How do you grip a protein surface where greasy and charged side chains sit side by side? That is the problem posed by this site on a DUF1353 domain-containing protein, whose helices display leucines and aromatic rings close to several arginines. The binder is a 72-residue minibinder with three helices.

Target sequence: MSRYTDLHGWWVETDTGFRTIKPIFWEVGRKGSRLWVIVPIGYDFDVSIPVWARWLFDPRDPRYLKAAALHDWLLDDEWERVTAGGIFNRALRADGVGVLRRLAMTLAVVLFRFG

Starting binder: MSEKDKRFDRAFGKWVTDNYRAFIKLLAKKKGISEDEAKILFDEDLLSYHNAFIEYAEARFPKFMAEQAAAQ

A model of the two together, with the target as the first chain:
């Protein structure tokens, strides 16, 4: 399977952003690596995009939410920021985001500190 | 959103696009392939070329920010 197809039903909105109600599973690196990142149920996250970028990127677009949750989790777990950005980019690709938009979003999160 | 934020967002999008296109030209030249083939390679081996592209753009980010500050 080449992408996540469940864009809804795994999250709820909160006063400050979003919260997971199902876990997110992501295999890091090459296919078959068996290195998994798991975002747990009950994890509070937001789409960490600068306010000025919201004209280009709707932070409520469901294609961005899994990648955002994964990225926030990786940063909370103190992963190196360029590596976390790469995982974010790949997660966006898995949910159908085009290359230029993913690169812009990735650079925004790597170059600007949010939250 | 302020008009300042909208201008910056458009400028950032253009800057990302310009860096991507420049990076693809360099990749195509390095690999001896067409730019179209380089775009495919970039997206297929994303982990390798993602990090390289991010480093490429990061090196050029301070100049971009200085240009935006001067324009405001």
């Amino acid at each position: 399977m080449s992408r996540y197809t469940d864009l809804h039903g795994w999250w709820v909105e909160t006063d400050t952003g979003f919260r997971t109600i199902k876990p997110i599973f992501w295999e890091v690196g090459r296919k078959g690596s068996r290195l998994w990142v798991i975002v747990p149920i009950g994890y509070d996250f937001d789409v960490s995009i600068p306010v000025w970028a919201r004209w280009l990127f709707d932070p409520r677009d469901p294609r961005y939410l899994k990648a955002a949750a994964l990225h926030d989790w990786l940063l909370d777990d103190e992963w190196e920021r360029v590596t976390a950005g790469g995982i974010f980019n790949r997660a966006l690709r898995a949910d159908g985001v085009g290359v230029l938009r993913r690169l812009a979003m990735t650079l925004a999160v790597v170059l600007f500190r949010f939250g | 959103m302020s008009e300042k934020d909208k201008r910056f967002d458009r400028a950032f999008g253009k800057w990302v696009t310009d860096n991507y296109r420049a990076f693809i030209k360099l990749l195509a030249k390095k690999k001896g392939i067409s730019e179209d083939e380089a775009k495919i390679l970039f997206d297929e081996d994303l982990l390798s070329y993602h990090n390289a592209f991010i480093e490429y753009a990061e090196a050029r980010f301070p100049k971009f920010m200085a240009e935006q500050a001067a324009a405001q």

All structures here are modelled, and every binding outcome is a prediction drawn from them, not a measurement. Each mutant is compared with the reference, meaning the best design so far, beginning with the starting binder.

## Mutant 1: T17V

T17, in the binder's first helix, only grazes target L100. Is T17V a poorer binder than the reference?

Result: No, it is predicted to be equivalent. Valine replaces a hydroxyl with a methyl and rests against L100, but this small hydrophobic contact seems to add little. The reference keeps threonine.

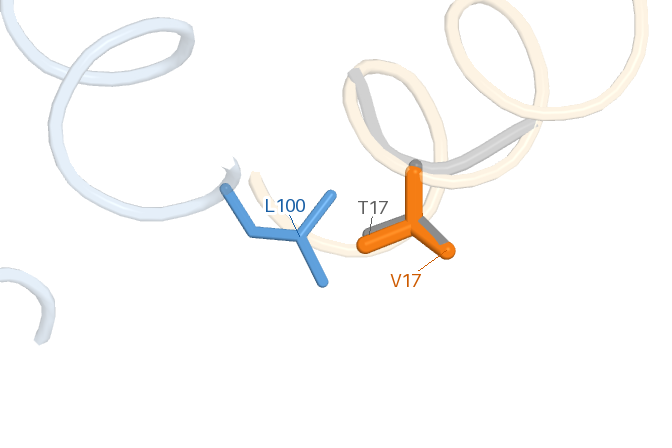
T17V beside target L100, with the old side chain in gray, the new one in orange and target residues in blue. Dashes in these pictures mark polar contacts in a single prediction; the discussion ignores those that don't recur across predictions.

## Mutant 2: Y20F

Binder Y20, also in helix 1, lies against target V99, L100 and L103. Does removing its hydroxyl with Y20F lose or gain affinity?

Result: Neither, according to the prediction. The ring still meets L100 and L103, though no longer V99, suggesting that the hydroxyl is dispensable. Tyrosine stays.

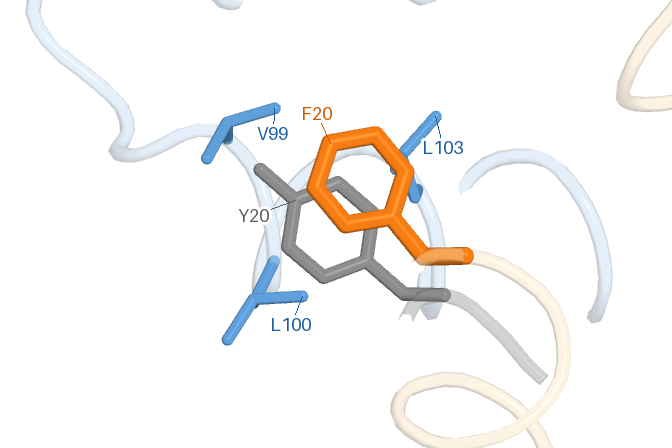
Y20F with target V99, L100 and L103.

## Mutant 3: L46I

L46 sits in the binder loop between helices 2 and 3, touching target N89 and R90. What impact does L46I have on binding strength?

Result: Predicted strength is unaffected. Isoleucine branches closer to the backbone and retains only the R90 contact, so the exact shape here appears to matter little. The reference stands.

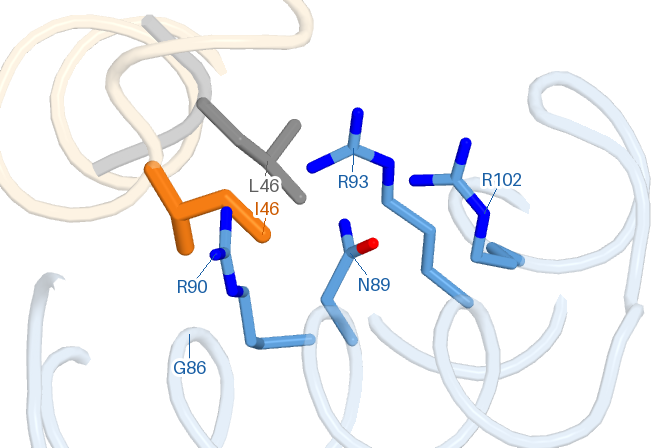
L46I near target N89, R90 and R93.

## Mutant 4: H50Q

H50, in binder helix 3, hydrogen-bonds to the backbone of target V82 and G86 and lies against G85, G86 and T106. What is the binding outcome of H50Q?

Result: Improved binding is predicted, and H50Q enters the reference. Glutamine hydrogen-bonds to target N89 and leans on R90, while binder I54 gains contact with target G85. A flexible amide may suit this polar spot better than a rigid ring.

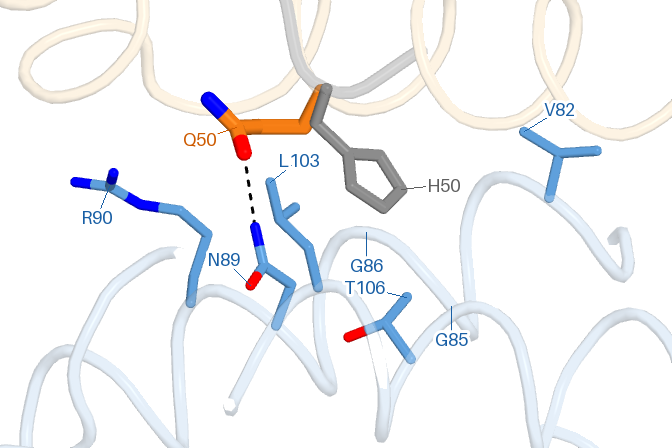
H50Q among target V82, G86, N89 and R90.

## Mutant 5: D9E

In the reference, D9 of binder helix 1 touches target W52 and W55. Does D9E make a poorer binder?

Result: No, the two are computed to bind about equally. Glutamate touches and hydrogen-bonds to W55 but leaves W52, perhaps an even trade that keeps the same charge beside the rings. The change is not kept.

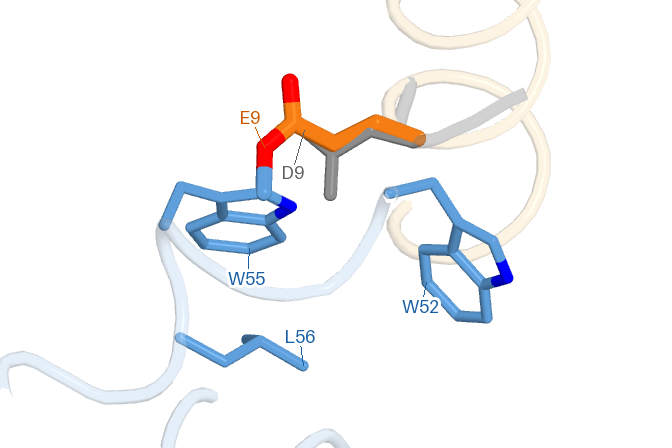
D9E beside target W52, W55 and L56.

## Mutant 6: Y20I

The ring of binder Y20 spans target V99, L100 and L103. Is affinity lost or gained with Y20I?

Result: Neither gain nor loss is predicted. Isoleucine reaches only L103, while new polar contacts appear elsewhere, including a salt bridge from binder D45 to target R90. These may compensate, or the ring may simply contribute little. Y20 remains.

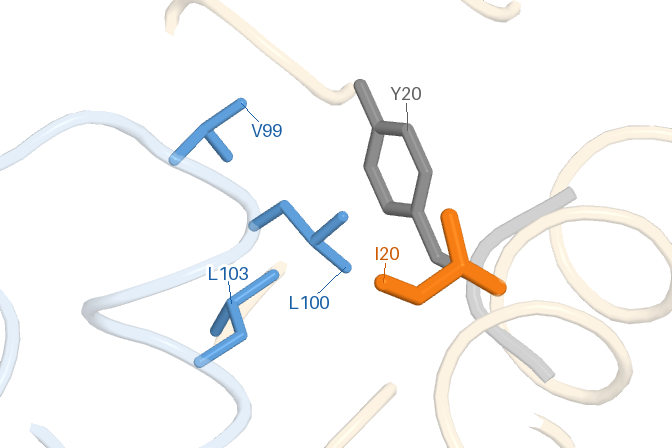
Y20I facing target V99, L100 and L103.

## Mutant 7: F42L

F42, in binder helix 2, touches target L103. How does F42L affect binding strength?

Result: Modelled strength is about the same. Leucine makes no consistent contact with the target, which suggests that this position is peripheral. The reference keeps F42.

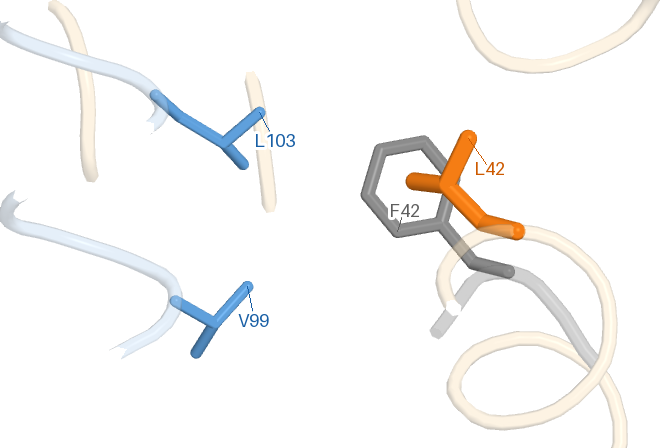
F42L near target V99 and L103.

## Mutant 8: F53V

F53 extends from binder helix 3 onto target L103 and L107. How does binding fare with F53V?

Result: Predicted binding is severely impaired, and F53 stays. The mutant cannot be placed reliably on the target, so its contacts are unknown. A plausible explanation is that short valine leaves a hollow where the ring meets both leucines.

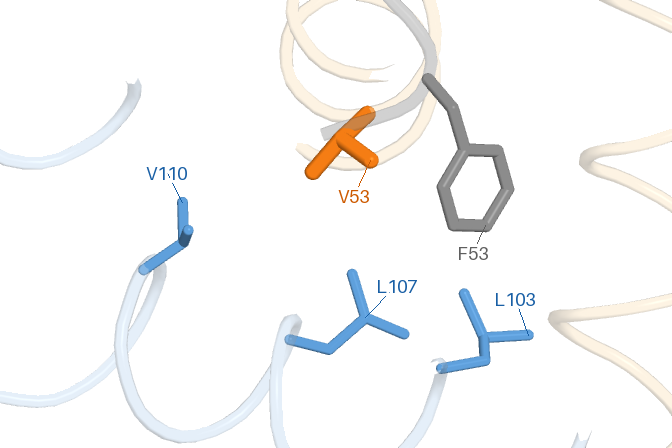
F53V with target L103, L107 and V110.

## Mutant 9: N51I

N51, in binder helix 3, touches target V82 and hydrogen-bonds to T83. Is N51I a poorer binder than the reference?

Result: No, it is predicted to be a better one and becomes the reference. Isoleucine gives up the hydrogen bond and rests against T83. The contacts alone do not explain the gain, though a nonpolar side chain may be easier to bury here, and isoleucine generally suits a helix better than asparagine.

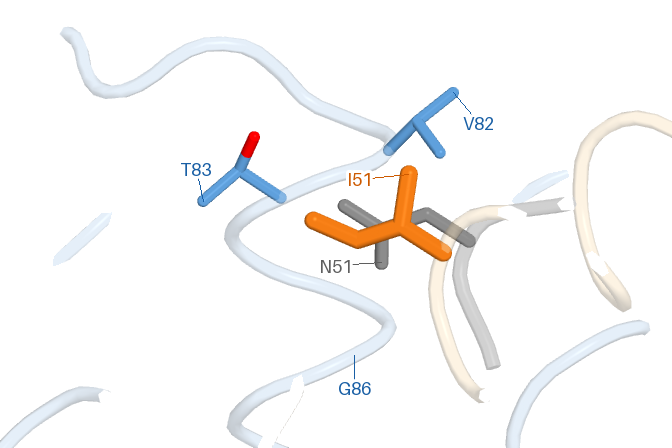
N51I beside target V82, T83 and G86.

## Mutant 10: L47F

Binder loop residue L47 nestles against target G29, G86 and I87. Does L47F lose or gain affinity?

Result: It loses predicted affinity, so leucine stays. The ring keeps G86 and I87 but trades G29 for T83, while binder I51 shifts from target T83 to V82. The bulkier residue may be crowding its neighbour.

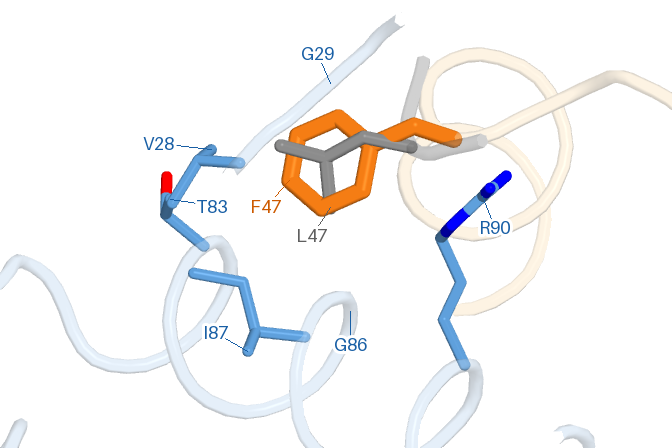
L47F among target G29, T83, G86 and I87.

## Mutant 11: V16W

V16, in binder helix 1, fits against target L103, A104 and L107. What does V16W do to binding strength?

Result: Computed strength falls sharply, and valine is retained. No dependable bound arrangement emerges. Tryptophan is probably too large for this space and holds the helices apart.

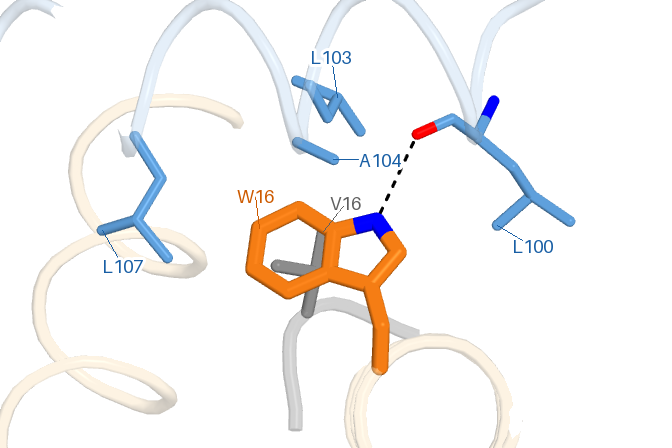
V16W with target L103, A104 and L107.

## Mutant 12: D9M

Binder D9 now sits against target W52, W55 and L56. What is the outcome for binding with D9M?

Result: Binding is predicted to improve, and D9M is carried forward. Methionine keeps those contacts and adds target A53 and F57. Since the longer acid glutamate brings no benefit, the likely advantage is an uncharged, flexible chain that can settle into a hydrophobic patch.

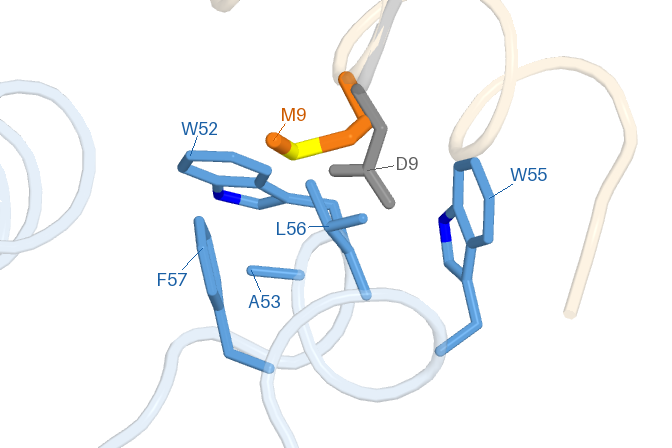
D9M among target W52, A53, W55, L56 and F57.

## Mutant 13: D43Y

D43, in binder helix 2, forms salt bridges with target R93 and R102, plus backbone hydrogen bonds to R90 and R93. Is D43Y a poorer binder?

Result: Yes, it is predicted to be poorer, and D43 stays. Tyrosine lies against R93 and R102 and keeps the backbone bond to R93, but the salt bridges and the bond to R90 disappear. These arginines appear to prefer a negative partner.

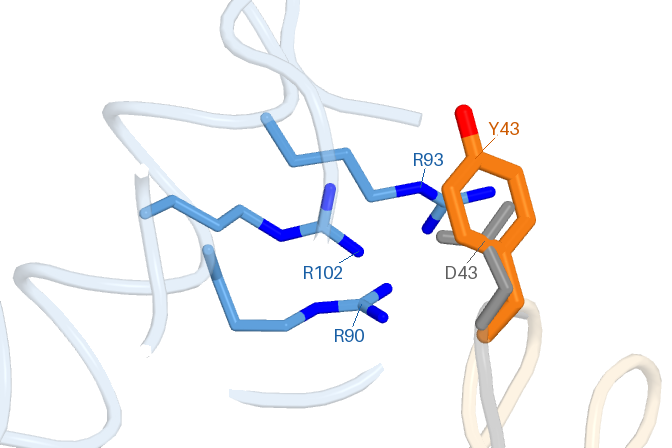
D43Y facing target R90, R93 and R102.

## Mutant 14: V16M+D43E+I54F

Binder V16 touches target L103, A104 and L107, and binder D43 pairs with target R93 and R102. I54, in binder helix 3, contacts target V82, G85, T106, L107 and V110. Does enlarging all three with V16M+D43E+I54F lose or gain affinity?

Result: It loses a great deal of predicted affinity, and none of the changes is kept. M16 adds target L100, and E43 preserves the salt bridges. F54 leaves target V82, G85 and V110 for G86, N89 and L103, while binder Q50 loses its hold on target R90. Overcrowding is plausible, but no single change can be blamed.

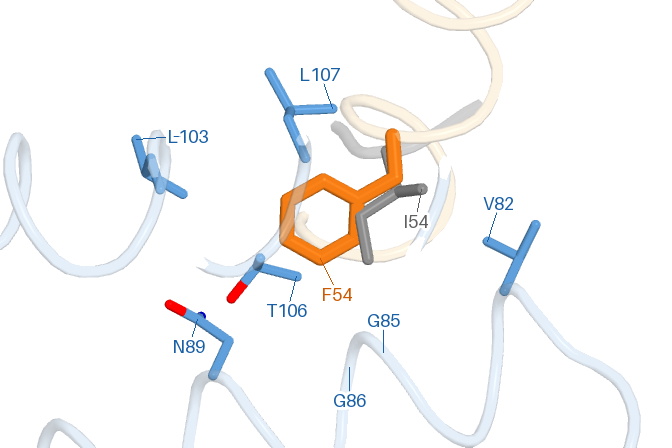
The I54F change with target V82, G85, N89, T106 and L107.

## Mutant 15: F12Y

F12, in binder helix 1, is surrounded by target W52, A104, L107, A108 and F112. What is the impact of F12Y on binding strength?

Result: Expected strength is essentially unaffected. Tyrosine hydrogen-bonds to the backbone of A104 and A108 but loses touch with L107 and F112. The new bonds may only offset the lost packing and the cost of burying a hydroxyl. F12 remains.

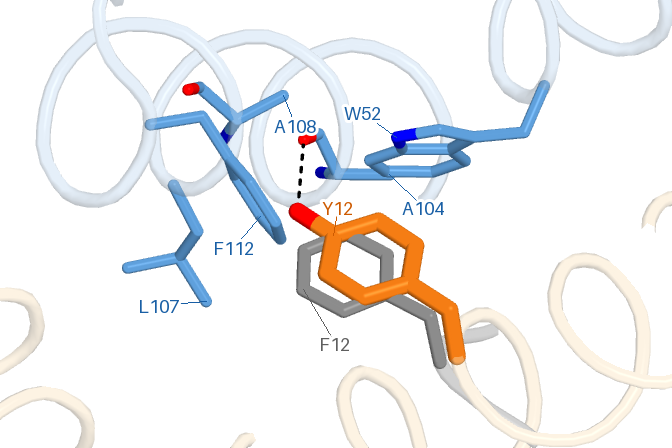
F12Y among target W52, A104, L107, A108 and F112.

## Mutant 16: G13L+L46W+E55R

G13 in binder helix 1 has no stable target contact. The binder's loop residue L46 now touches target G29 and R30, and E55 in its third helix just brushes target V82. How does binding fare with G13L+L46W+E55R?

Result: Predicted binding improves, and all three changes join the reference. L13 reaches target L56, W46 spreads over target G29, R30 and K31, and R55 rests on target V82 while forming a salt bridge with E80. Added hydrophobic contact and charge pairing could both help, but this mutant cannot separate them.

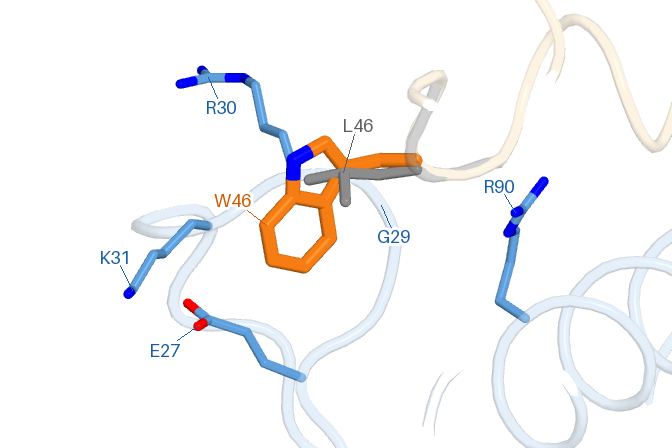
The L46W change beside target G29, R30 and K31.

## Mutant 17: W46G

Binder W46 covers the target loop at G29, R30 and K31. Does removing its side chain with W46G give a poorer binder?

Result: No, an equivalent binder is predicted. Glycine only skims target G29, R30 and R90, so the tryptophan's contacts seem dispensable. That points to G13L, E55R or both as the likelier source of the preceding gain. The reference keeps W46.

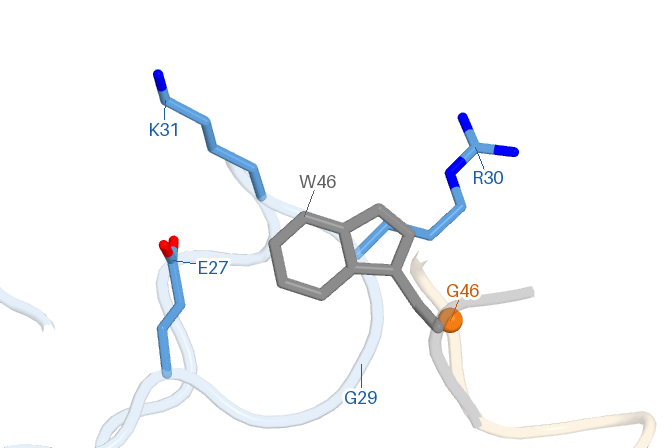
W46G near target E27, G29, R30 and K31.

## Mutant 18: F61D

F61, in binder helix 3, rests on target L111 and F112. Is affinity lost or gained with F61D?

Result: Predicted affinity is lost, and F61 stays. Aspartate finds no lasting contact, probably because a short, charged side chain is a poor match for this oily surface. New contacts from binder W15 to target L107 and binder M65 to target L111 apparently fail to compensate.

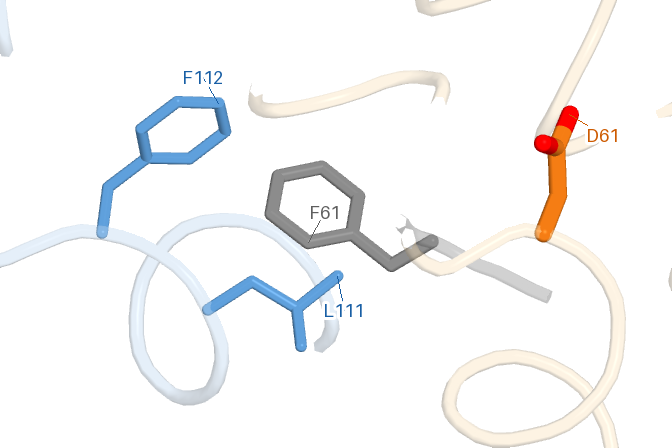
F61D beside target L111 and F112.

## What this target wants

The best design overall is mutant 16, which carries D9M+G13L+L46W+H50Q+N51I+E55R relative to the start. It is predicted to bind far better than the starting binder, and its interface is modelled with confidence.

Final binder: MSEKDKRFMRAFLKWVTDNYRAFIKLLAKKKGISEDEAKILFDEDWLSYQIAFIRYAEARFPKFMAEQAAAQ

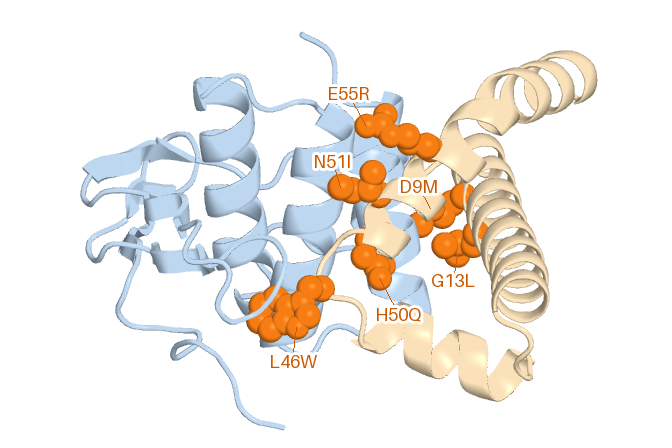
The final complex, with the target in pale blue, the binder in pale orange and side chains that differ from the start as orange spheres.

The predictions favor a closely fitted hydrophobic face on binder helices 1 and 3, laid along the target helix from L103 to F112. On the binder, that means a large ring at 53, a compact side chain at 16, an aromatic residue at 12 and a hydrophobe such as phenylalanine at 61. Methionine at 9 extends this face to the patch around target W52 and W55. Leucine at 47 and isoleucine at 51 suit the target surface from V82 to I87.

At the polar part of the site, the predictions favor glutamine at binder position 50, near target N89 and R90, and an acid at binder position 43, facing target R93 and R102. Binder L13, I54 and R55 are reasonable to keep, although none is tested alone. Positions 17, 20, 42 and 46 tolerate the substitutions tried.

The changes to avoid, by these predictions, are shrinking binder F53, putting bulky rings at 16 or 47, enlarging 16, 43 and 54 together, replacing the acid at 43 with a neutral ring, and placing an acid at 61.